The target was a VOC domain-containing protein from the Terrabacteria group.

Target sequence: MNQTLEVAFLGVSDVDVSKDFYTRAGFNPDHDSVVHEGLRFVQMTPPGSGCSIAFGEGITEVVPGGAHLMLCADDITAARQHLLDAGFDVSEVDVQPWGHFVYFSDPDGNRWNVQYLPHRHTND

Starting nanobody, numbered sequentially along the chain: QLQLVESGGGLVQAGGSLRLSCTASGSTYFMGWFRQGPGKEREFVAYIIIQLDKIYYADSVKGRFTISRDNAKNTLYLQMNSLKSEDTAVYYCAAIRMGRLMELVWGKGTRVTVSS

Here is the predicted structure of the unmutated complex.
């Protein structure tokens, strides 16, 4: 019936660089577990999300830079401004009848957008 | 909370065998064996990344130690054959739990002593 995506693994080339990037993007650093030299798990969650991203060393075979991921936000202008204030290269707001979108990429080229979807704010 | 319970440690003569068990209280993404000998840093022995079905062994134990899993019981086994005095250590189980919070948990350890 109801299913939730809980954790998505990303490929990253430098765990510390990526952890810093996602921290500045507003993700909560839930865990950074060094099991052993060369074996590390990082899990980070956007505030209010039920889904985390995870990345690290020796823990996944996901190729760096291959992910395309999407966030939703209630206030696209505020979301964009937060990313600009954090020093990101963020697109202008892309306005469409079905939604408003901003785009950015992480250090490995994993592509993100933030979306405002009007239909999620209707009471029917 | 994920809990880990190790068992199977003991005193064994060189050349002998032991089987360690580690039972997790729930599903895991990662499970592995690590050990710490007297006056030494903790080192990896063998581990499995369960979702990838990938097993790794330290060079010092390849060919002598084998890990296997009973998925129904969330149990990881370490079969230790041809034991040497340098295998004397406290053996720790470690796991990353499956789920929303992928927490690293360590067991309390089980002592293995290999006598000459």
């Amino acid at each position: 019936m109801n299913q939730t995506l809980e954790v998505a693994f990303l490929g990253v080339s430098d765990v510390d660089v990526s952890k810093d990037f996602y921290t500045r993007a507003g993700f909560n650093p839930d865990h950074d577990s060094v099991v052993h030299e060369g074996l590390r798990f990082v899990q980070m969650t956007p505030p209010g999300s039920g889904c985390s991203i995870a990345f690290g060393e020796g823990i996944t075979e996901v190729v760096p830079g291959g992910a395309h991921l999407m966030l939703c936000a209630d206030d696209i202008t505020a979301a964009r401004q937060h990313l600009l204030d954090a020093g990101f290269d963020v697109s202008e707001v892309d306005v469409q009848p079905w939604g408003h979108f901003v785009y950015f990429s992480d250090p490995d080229g994993n592509r993100w957008n933030v979306q405002y979807l009007p239909h999620r704010h209707t009471n029917d | 909370q994920l809990q880990l319970v190790e068992s199977g440690g003991g005193l064994v003569q060189a050349g002998g065998s032991l089987r360690l068990s580690c039972t997790a209280s729930g599903s895991t993404y990662f499970m592995g064996w690590f050990r710490q000998g007297p006056g030494k840093e903790r080192e990896f022995v063998a581990y499995i990344i369960i979702q990838l079905d990938k097993i790794y062994y330290a060079d010092s134990v390849k060919g002598r130690f084998t890990i296997s899993r009973d998925n129904a019981k969330n149990t990881l086994y370490l079969q230790m054959n041809s034991l040497k005095s340098e295998d004397t250590a406290v053996y720790y189980c470690a796991a990353i739990r499956m789920g929303r919070l992928m927490e690293l948990v360590w067991g309390k350890g089980t002592r293995v002593t290999v006598s000459s």

All structures and effects on binding described here were predicted rather than measured, and may be mistaken.

The first variant carried the swap Y47M, at a binder tyrosine that rested against the target's L39. It came out behind the starting design, its parent, in the prediction. The complex could not be placed reliably, so the methionine's contacts were unknown. A flexible chain may have covered L39 less well than the broad aromatic ring.

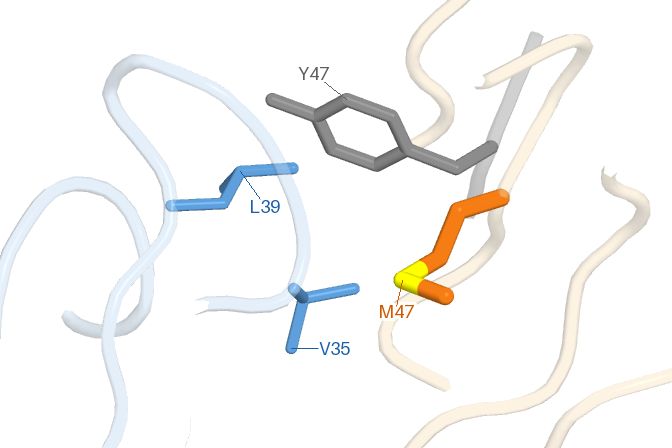
Y47M beside target V35 and L39, with the old side chain in gray, the new one in orange and target residues in blue. The close-ups each come from a single predicted structure, whose polar contacts are dashed; the text counts only contacts that most of the models share.

Y47L was next paired with I49T, changing the binder residues that touched target L39 and I59, respectively. By the model, this variant was less likely to bind than the parent. No dependable structure emerged. Both swaps reduced the nonpolar surface offered to aliphatic target side chains, a plausible cost that could not be divided between them.

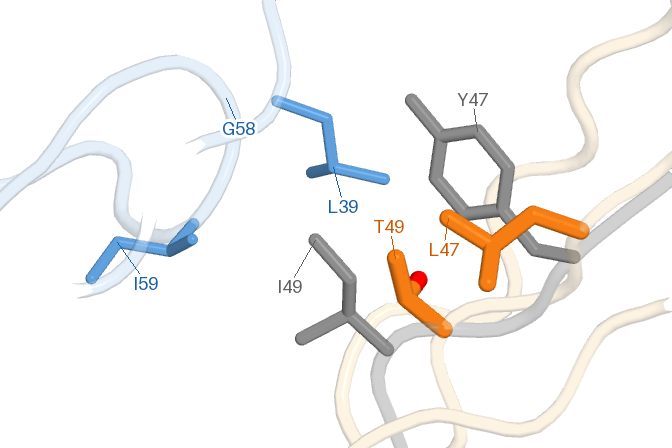
Y47L and I49T with target L39, G58 and I59.

Another variant combined Y29M with I49T. The binder's Y29 had lain against target F9 and hydrogen-bonded to the backbone of target I59, the residue that binder I49 also touched. The pair fell behind in the prediction. Its binding geometry was uncertain, but methionine has neither a ring nor a hydroxyl, so it probably could not replace both tyrosine contacts. The threonine may also have contributed.

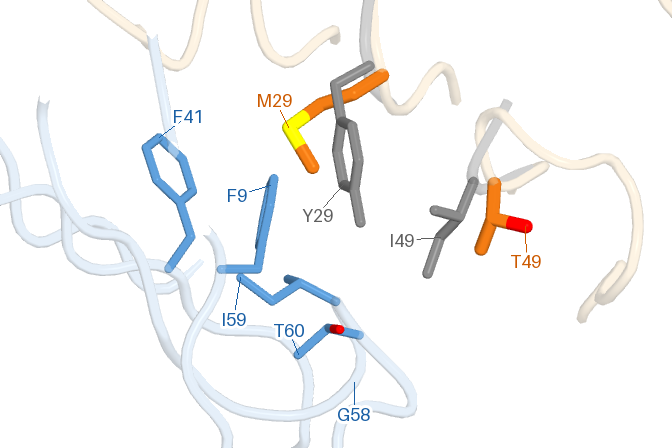
Y29M and I49T with target F9, F41 and I59.

Y29S and F30Y altered that same tyrosine and its neighbor, a phenylalanine seated against target V35 and L39. The variant came out about level in the prediction, and the parent was kept. S29 made no lasting contact, whereas Y30 met target F41 and I59 and hydrogen-bonded to the I59 backbone. Contacts also shifted along binder residues 98 to 103, where R100 lost its salt bridge to target E6. The new tyrosine may have compensated for the old one by taking over its hydrogen bond.

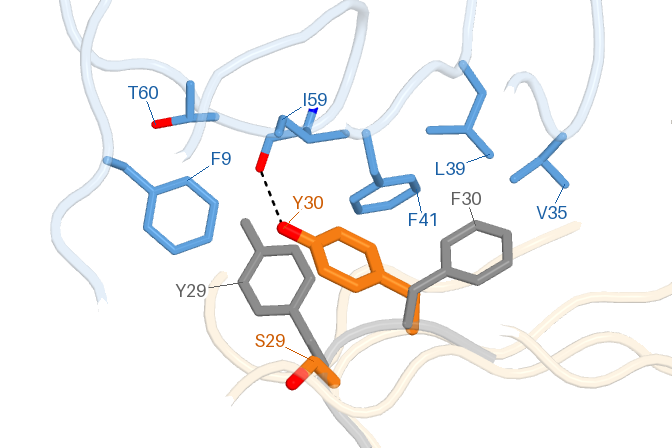
Y29S and F30Y with target F9, V35, L39, F41 and I59.

K54H replaced a binder lysine that formed a salt bridge with target E61. The model found it about as likely to bind as the parent, which stayed in place. H54 lay against E61 and hydrogen-bonded to it, suggesting that a polar partner could stand in for a full positive charge.

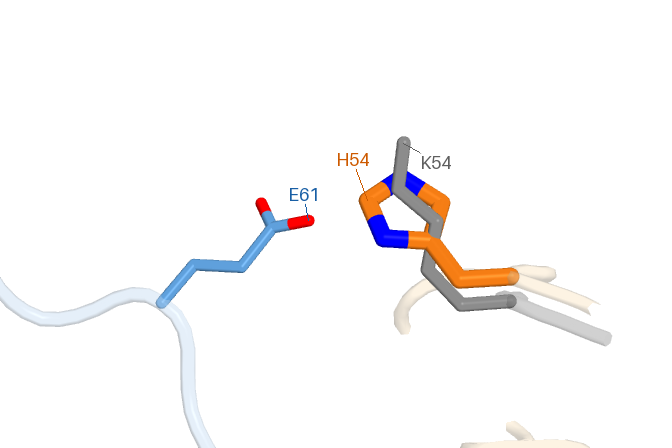
K54H beside target E61.

F30D and I49R put charges where the binder had touched target V35 and L39 through F30, and target I59 through I49. This variant came out far behind in the prediction. The model settled on no trustworthy arrangement of the two proteins. Stripping water from charged groups to set them against hydrocarbon is costly, which offered a likely explanation, although neither swap was tested alone.

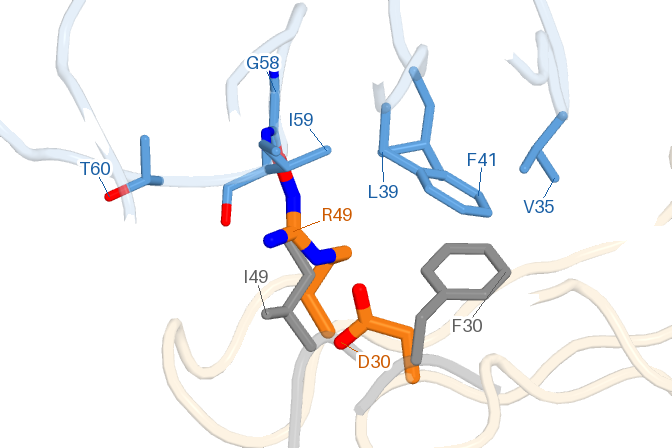
F30D and I49R with target V35, L39, F41 and I59.

I49Y was tried together with M102N. In the parent, I49 touched target I59, while M102 lay against target V7 and F9 and bonded through its backbone to target Q43. Binding was less likely, by the model. The new contacts could not be assigned with confidence. The short, polar asparagine may have suited the hydrophobic strand residues poorly, or the tyrosine may have been too bulky.

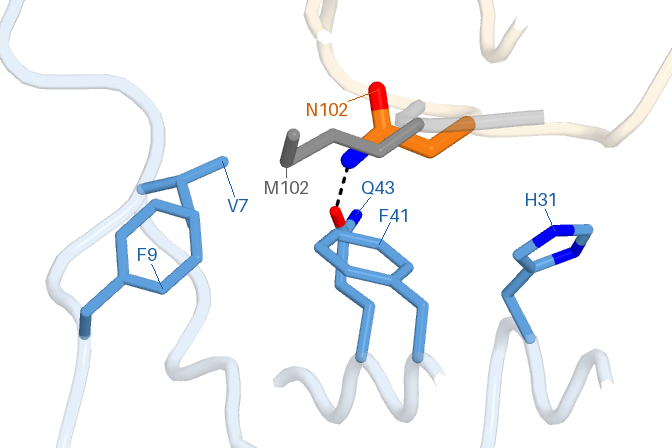
M102N with target V7, F9, H31, F41 and Q43.

The swaps K54N and L104S removed the lysine paired with target E61 and a leucine that covered target S33 and V35. The prediction put the variant behind the parent, and gave no reliable structure for it. Since histidine had been tolerated at position 54, suspicion fell on the loss of leucine's bulk, though asparagine might also have been too short to reach E61.

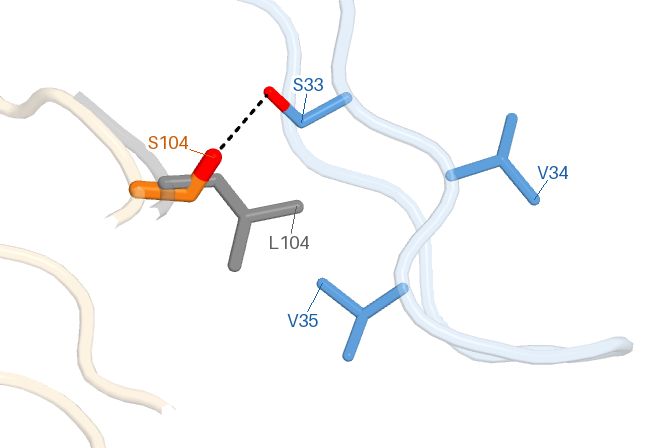
L104S with target S33, V34 and V35.

R100D reversed the charge of a binder arginine that formed a salt bridge with target E6, touched and hydrogen-bonded to target G50, and bonded through its own backbone to target Q43. The predicted chance of binding hardly changed, and the parent was retained. D100 kept the backbone bond to Q43 and sat against E6 despite their like charges. The arginine's salt bridge therefore seemed to contribute little.

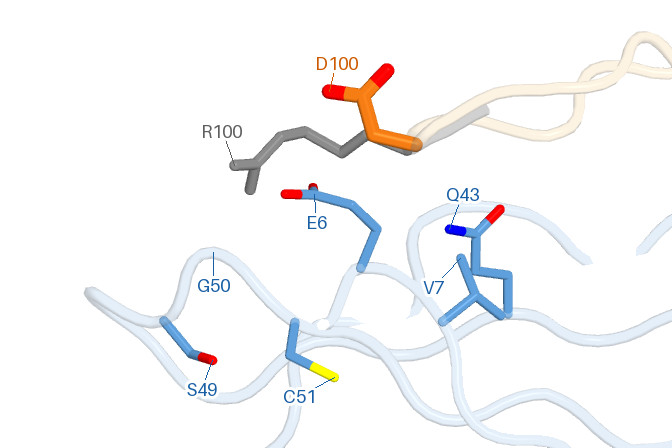
R100D with target E6, Q43, S49 and G50.

I49L and L101H changed the isoleucine next to target I59 and a leucine that only grazed target H31 and Q43. The variant came out ahead in the prediction and became the parent. L49 still met I59, and H101 merely brushed Q43. Nearby, binder M98 gained contact with target F9, and the backbones of binder G99 and R100 bonded to target Q43 and E6, respectively, while R100 gave up its salt bridge and its hold on target G50. The benefit may have come from this resettling of the loop, but neither swap could be credited alone.

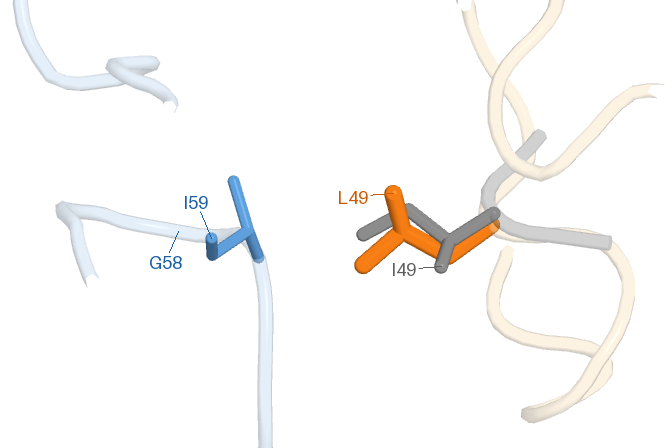
I49L beside target G58 and I59.

On this new parent, L104Y replaced a leucine that now touched only target V35. By the model, the variant was more likely to bind, and it was carried forward as the parent. Y104 spanned target S33 and V35, and binder M98 gained contact with target F41, although binder W106 lost its contact with V35. The larger ring probably covered this strand more fully, with a polar tip compatible with the neighboring serine.

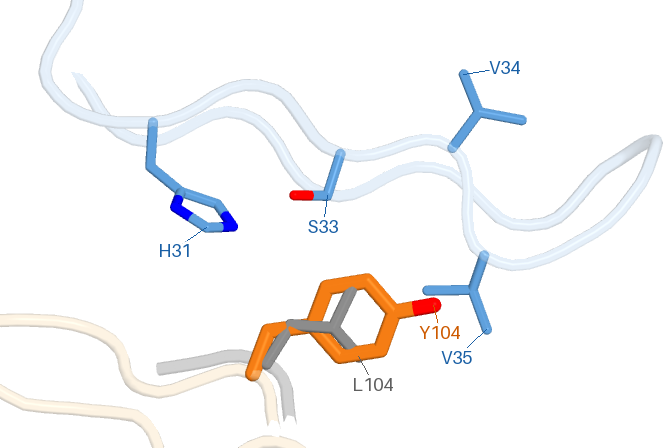
L104Y with target H31, S33, V34 and V35.

M102L exchanged a methionine that by then lay against target H31, F41 and Q43, with a backbone hydrogen bond to Q43. It finished roughly even with the parent in the prediction and was not adopted. L102 still touched H31 and Q43 but lacked the F41 contact and the hydrogen bond, while binder Y104 gained contact with H31. That gain may have offset the losses.

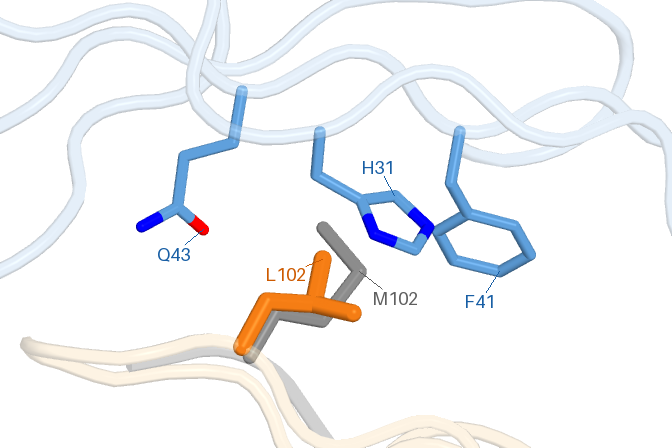
M102L with target H31, F41 and Q43.

I96V trimmed one carbon from a binder residue in contact with target F41. The model judged binding about equally likely, leaving the parent unchanged. V96 still reached F41, though binder M102 no longer rested against target Q43. The smaller branched side chain was apparently enough for this spot.

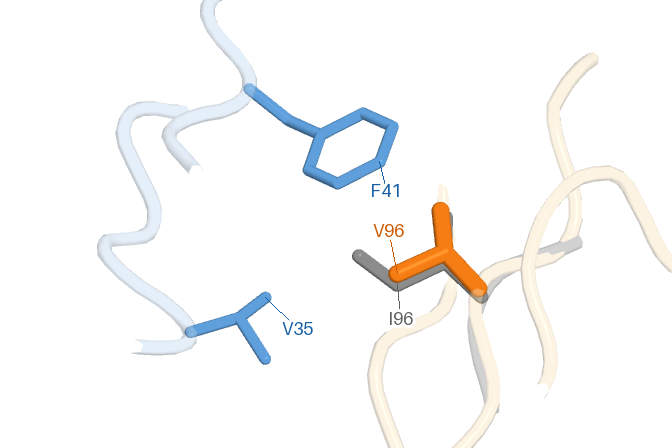
I96V with target V35 and F41.

Y29I was then combined with L49Y. The parent's Y29 touched target F9 and F41 and bonded to the backbone of target I59, against which binder L49 rested. This variant came out behind in the prediction. Y49 reached F41 and I59 and bonded to the I59 backbone, but I29 had no stable partner. Binder K54 also lost its salt bridge to target E61, and binder M98 left both target phenylalanines. The added contacts, including those of binder L52 with I59 and E61, seemingly did not make up for uncovering F9 and breaking the ion pair.

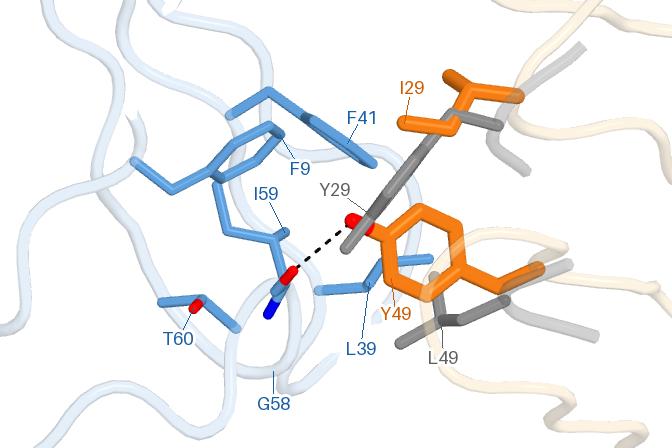
Y29I and L49Y with target F9, L39, F41 and I59.

Y29H and R100Q changed the same tyrosine and an arginine whose backbone bonded to target E6. The result was less likely to bind than the parent, by the model. Q100 preserved the backbone bond, but H29 made no persistent contact. Binder M98 lost target F9, and binder M102 lost target F41 and its bond to target Q43. Given the earlier tolerance of R100D, the missing tyrosine was the likelier cause, though it was not isolated.

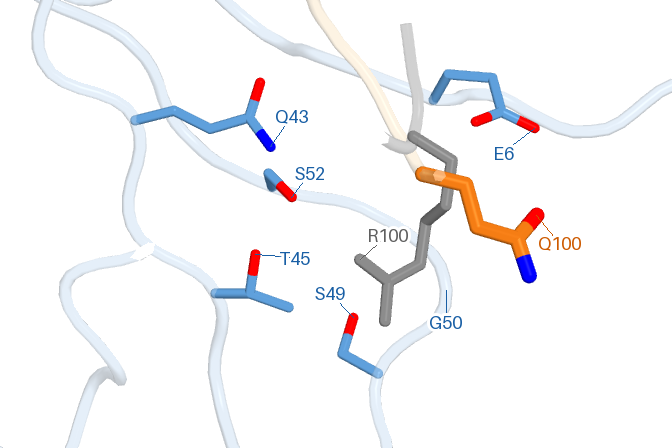
R100Q with target E6, Q43, S49 and G50.

L49F and K54Y placed aromatic rings at the binder positions that touched target I59 and formed the salt bridge with target E61. In the prediction, the pair fell far behind the parent. F49 contacted target L39, F41 and I59, and Y54 lay against E61 and hydrogen-bonded to it, while binder M98 lost F41. Crowding or the missing charge may have mattered, but the contacts did not explain so large a drop.

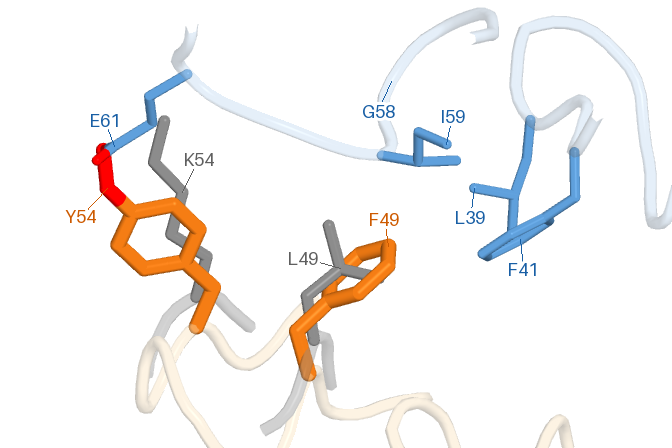
L49F and K54Y with target L39, F41, I59 and E61.

L49I restored the starting residue in place of the leucine against target I59. The variant was about as likely to bind, by the model, and the parent kept its leucine. I49 only skimmed target L39, F41, G58 and I59, with small adjustments elsewhere, including a backbone bond from binder M102 to target H31. Either isomer thus seemed acceptable, hinting that L101H had mattered in the earlier pair, although the background had since changed.

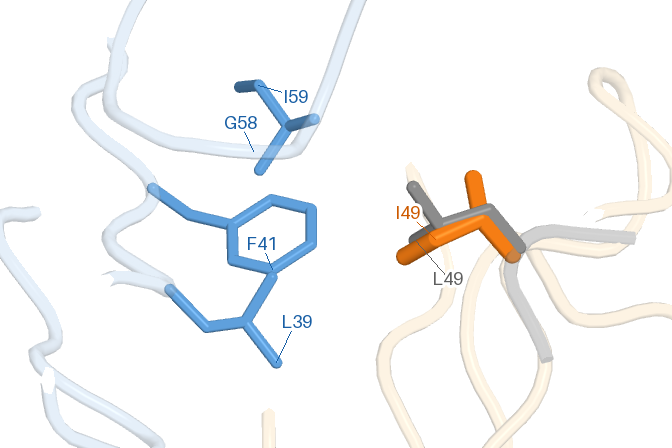
L49I with target L39, F41, G58 and I59.

Y29K and Y104F replaced two binder tyrosines, the first engaging target F9, F41 and the I59 backbone, and the second covering target S33 and V35. The model made this variant far less likely to bind than the parent. K29 found no consistent partner, F104 kept only V35, and binder L49 lost I59. Lysine probably suited the aromatic patch poorly, and removing the hydroxyl at position 104 may have added to the loss.

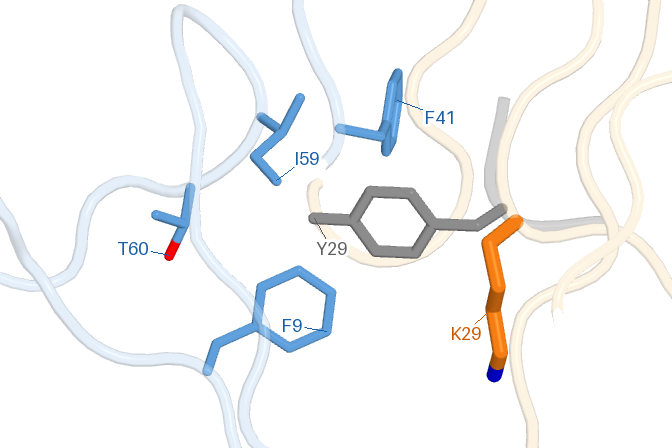
Y29K with target F9, F41, I59 and T60.

The best design overall carried I49L, L101H and L104Y. It came out far ahead of the starting nanobody in the prediction, with an interface modelled at moderate confidence.

Final sequence: QLQLVESGGGLVQAGGSLRLSCTASGSTYFMGWFRQGPGKEREFVAYILIQLDKIYYADSVKGRFTISRDNAKNTLYLQMNSLKSEDTAVYYCAAIRMGRHMEYVWGKGTRVTVSS

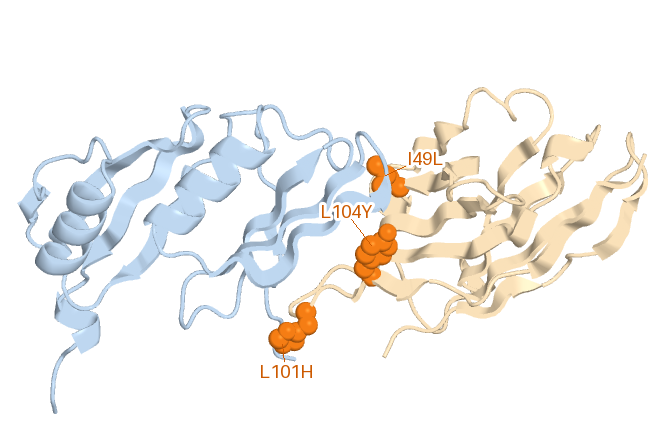
The final complex, with the target in pale blue, the binder in pale orange and the side chains that differ from the start as orange spheres.

Taken together, the predictions favored a binder that covered the target's hydrophobic strand residues F9, V35, L39 and F41 and its loop residue I59. Binder Y29, F30, Y47 and Y104 supplied aromatic surface, supported by nonpolar side chains at 96, 98 and 102. Tyrosine at 104 was the only swap to come out ahead on its own. Position 49 did best with leucine or isoleucine, and position 54 with lysine or histidine facing target E61. Binder G99, R100 and M102 added backbone hydrogen bonds to target Q43 and E6, an arrangement that accompanied histidine at 101, while the charge at 100 seemed unimportant.

The predictions disfavored replacing Y47 with an aliphatic residue, or removing Y29 without a tyrosine at 30 to compensate. Variants with charged or small polar residues on the hydrophobic face, or with aromatic rings at 49, also fell behind, even when those rings made extra contacts. Most of these cautions came from paired swaps, so they applied more firmly to the combinations than to any single residue.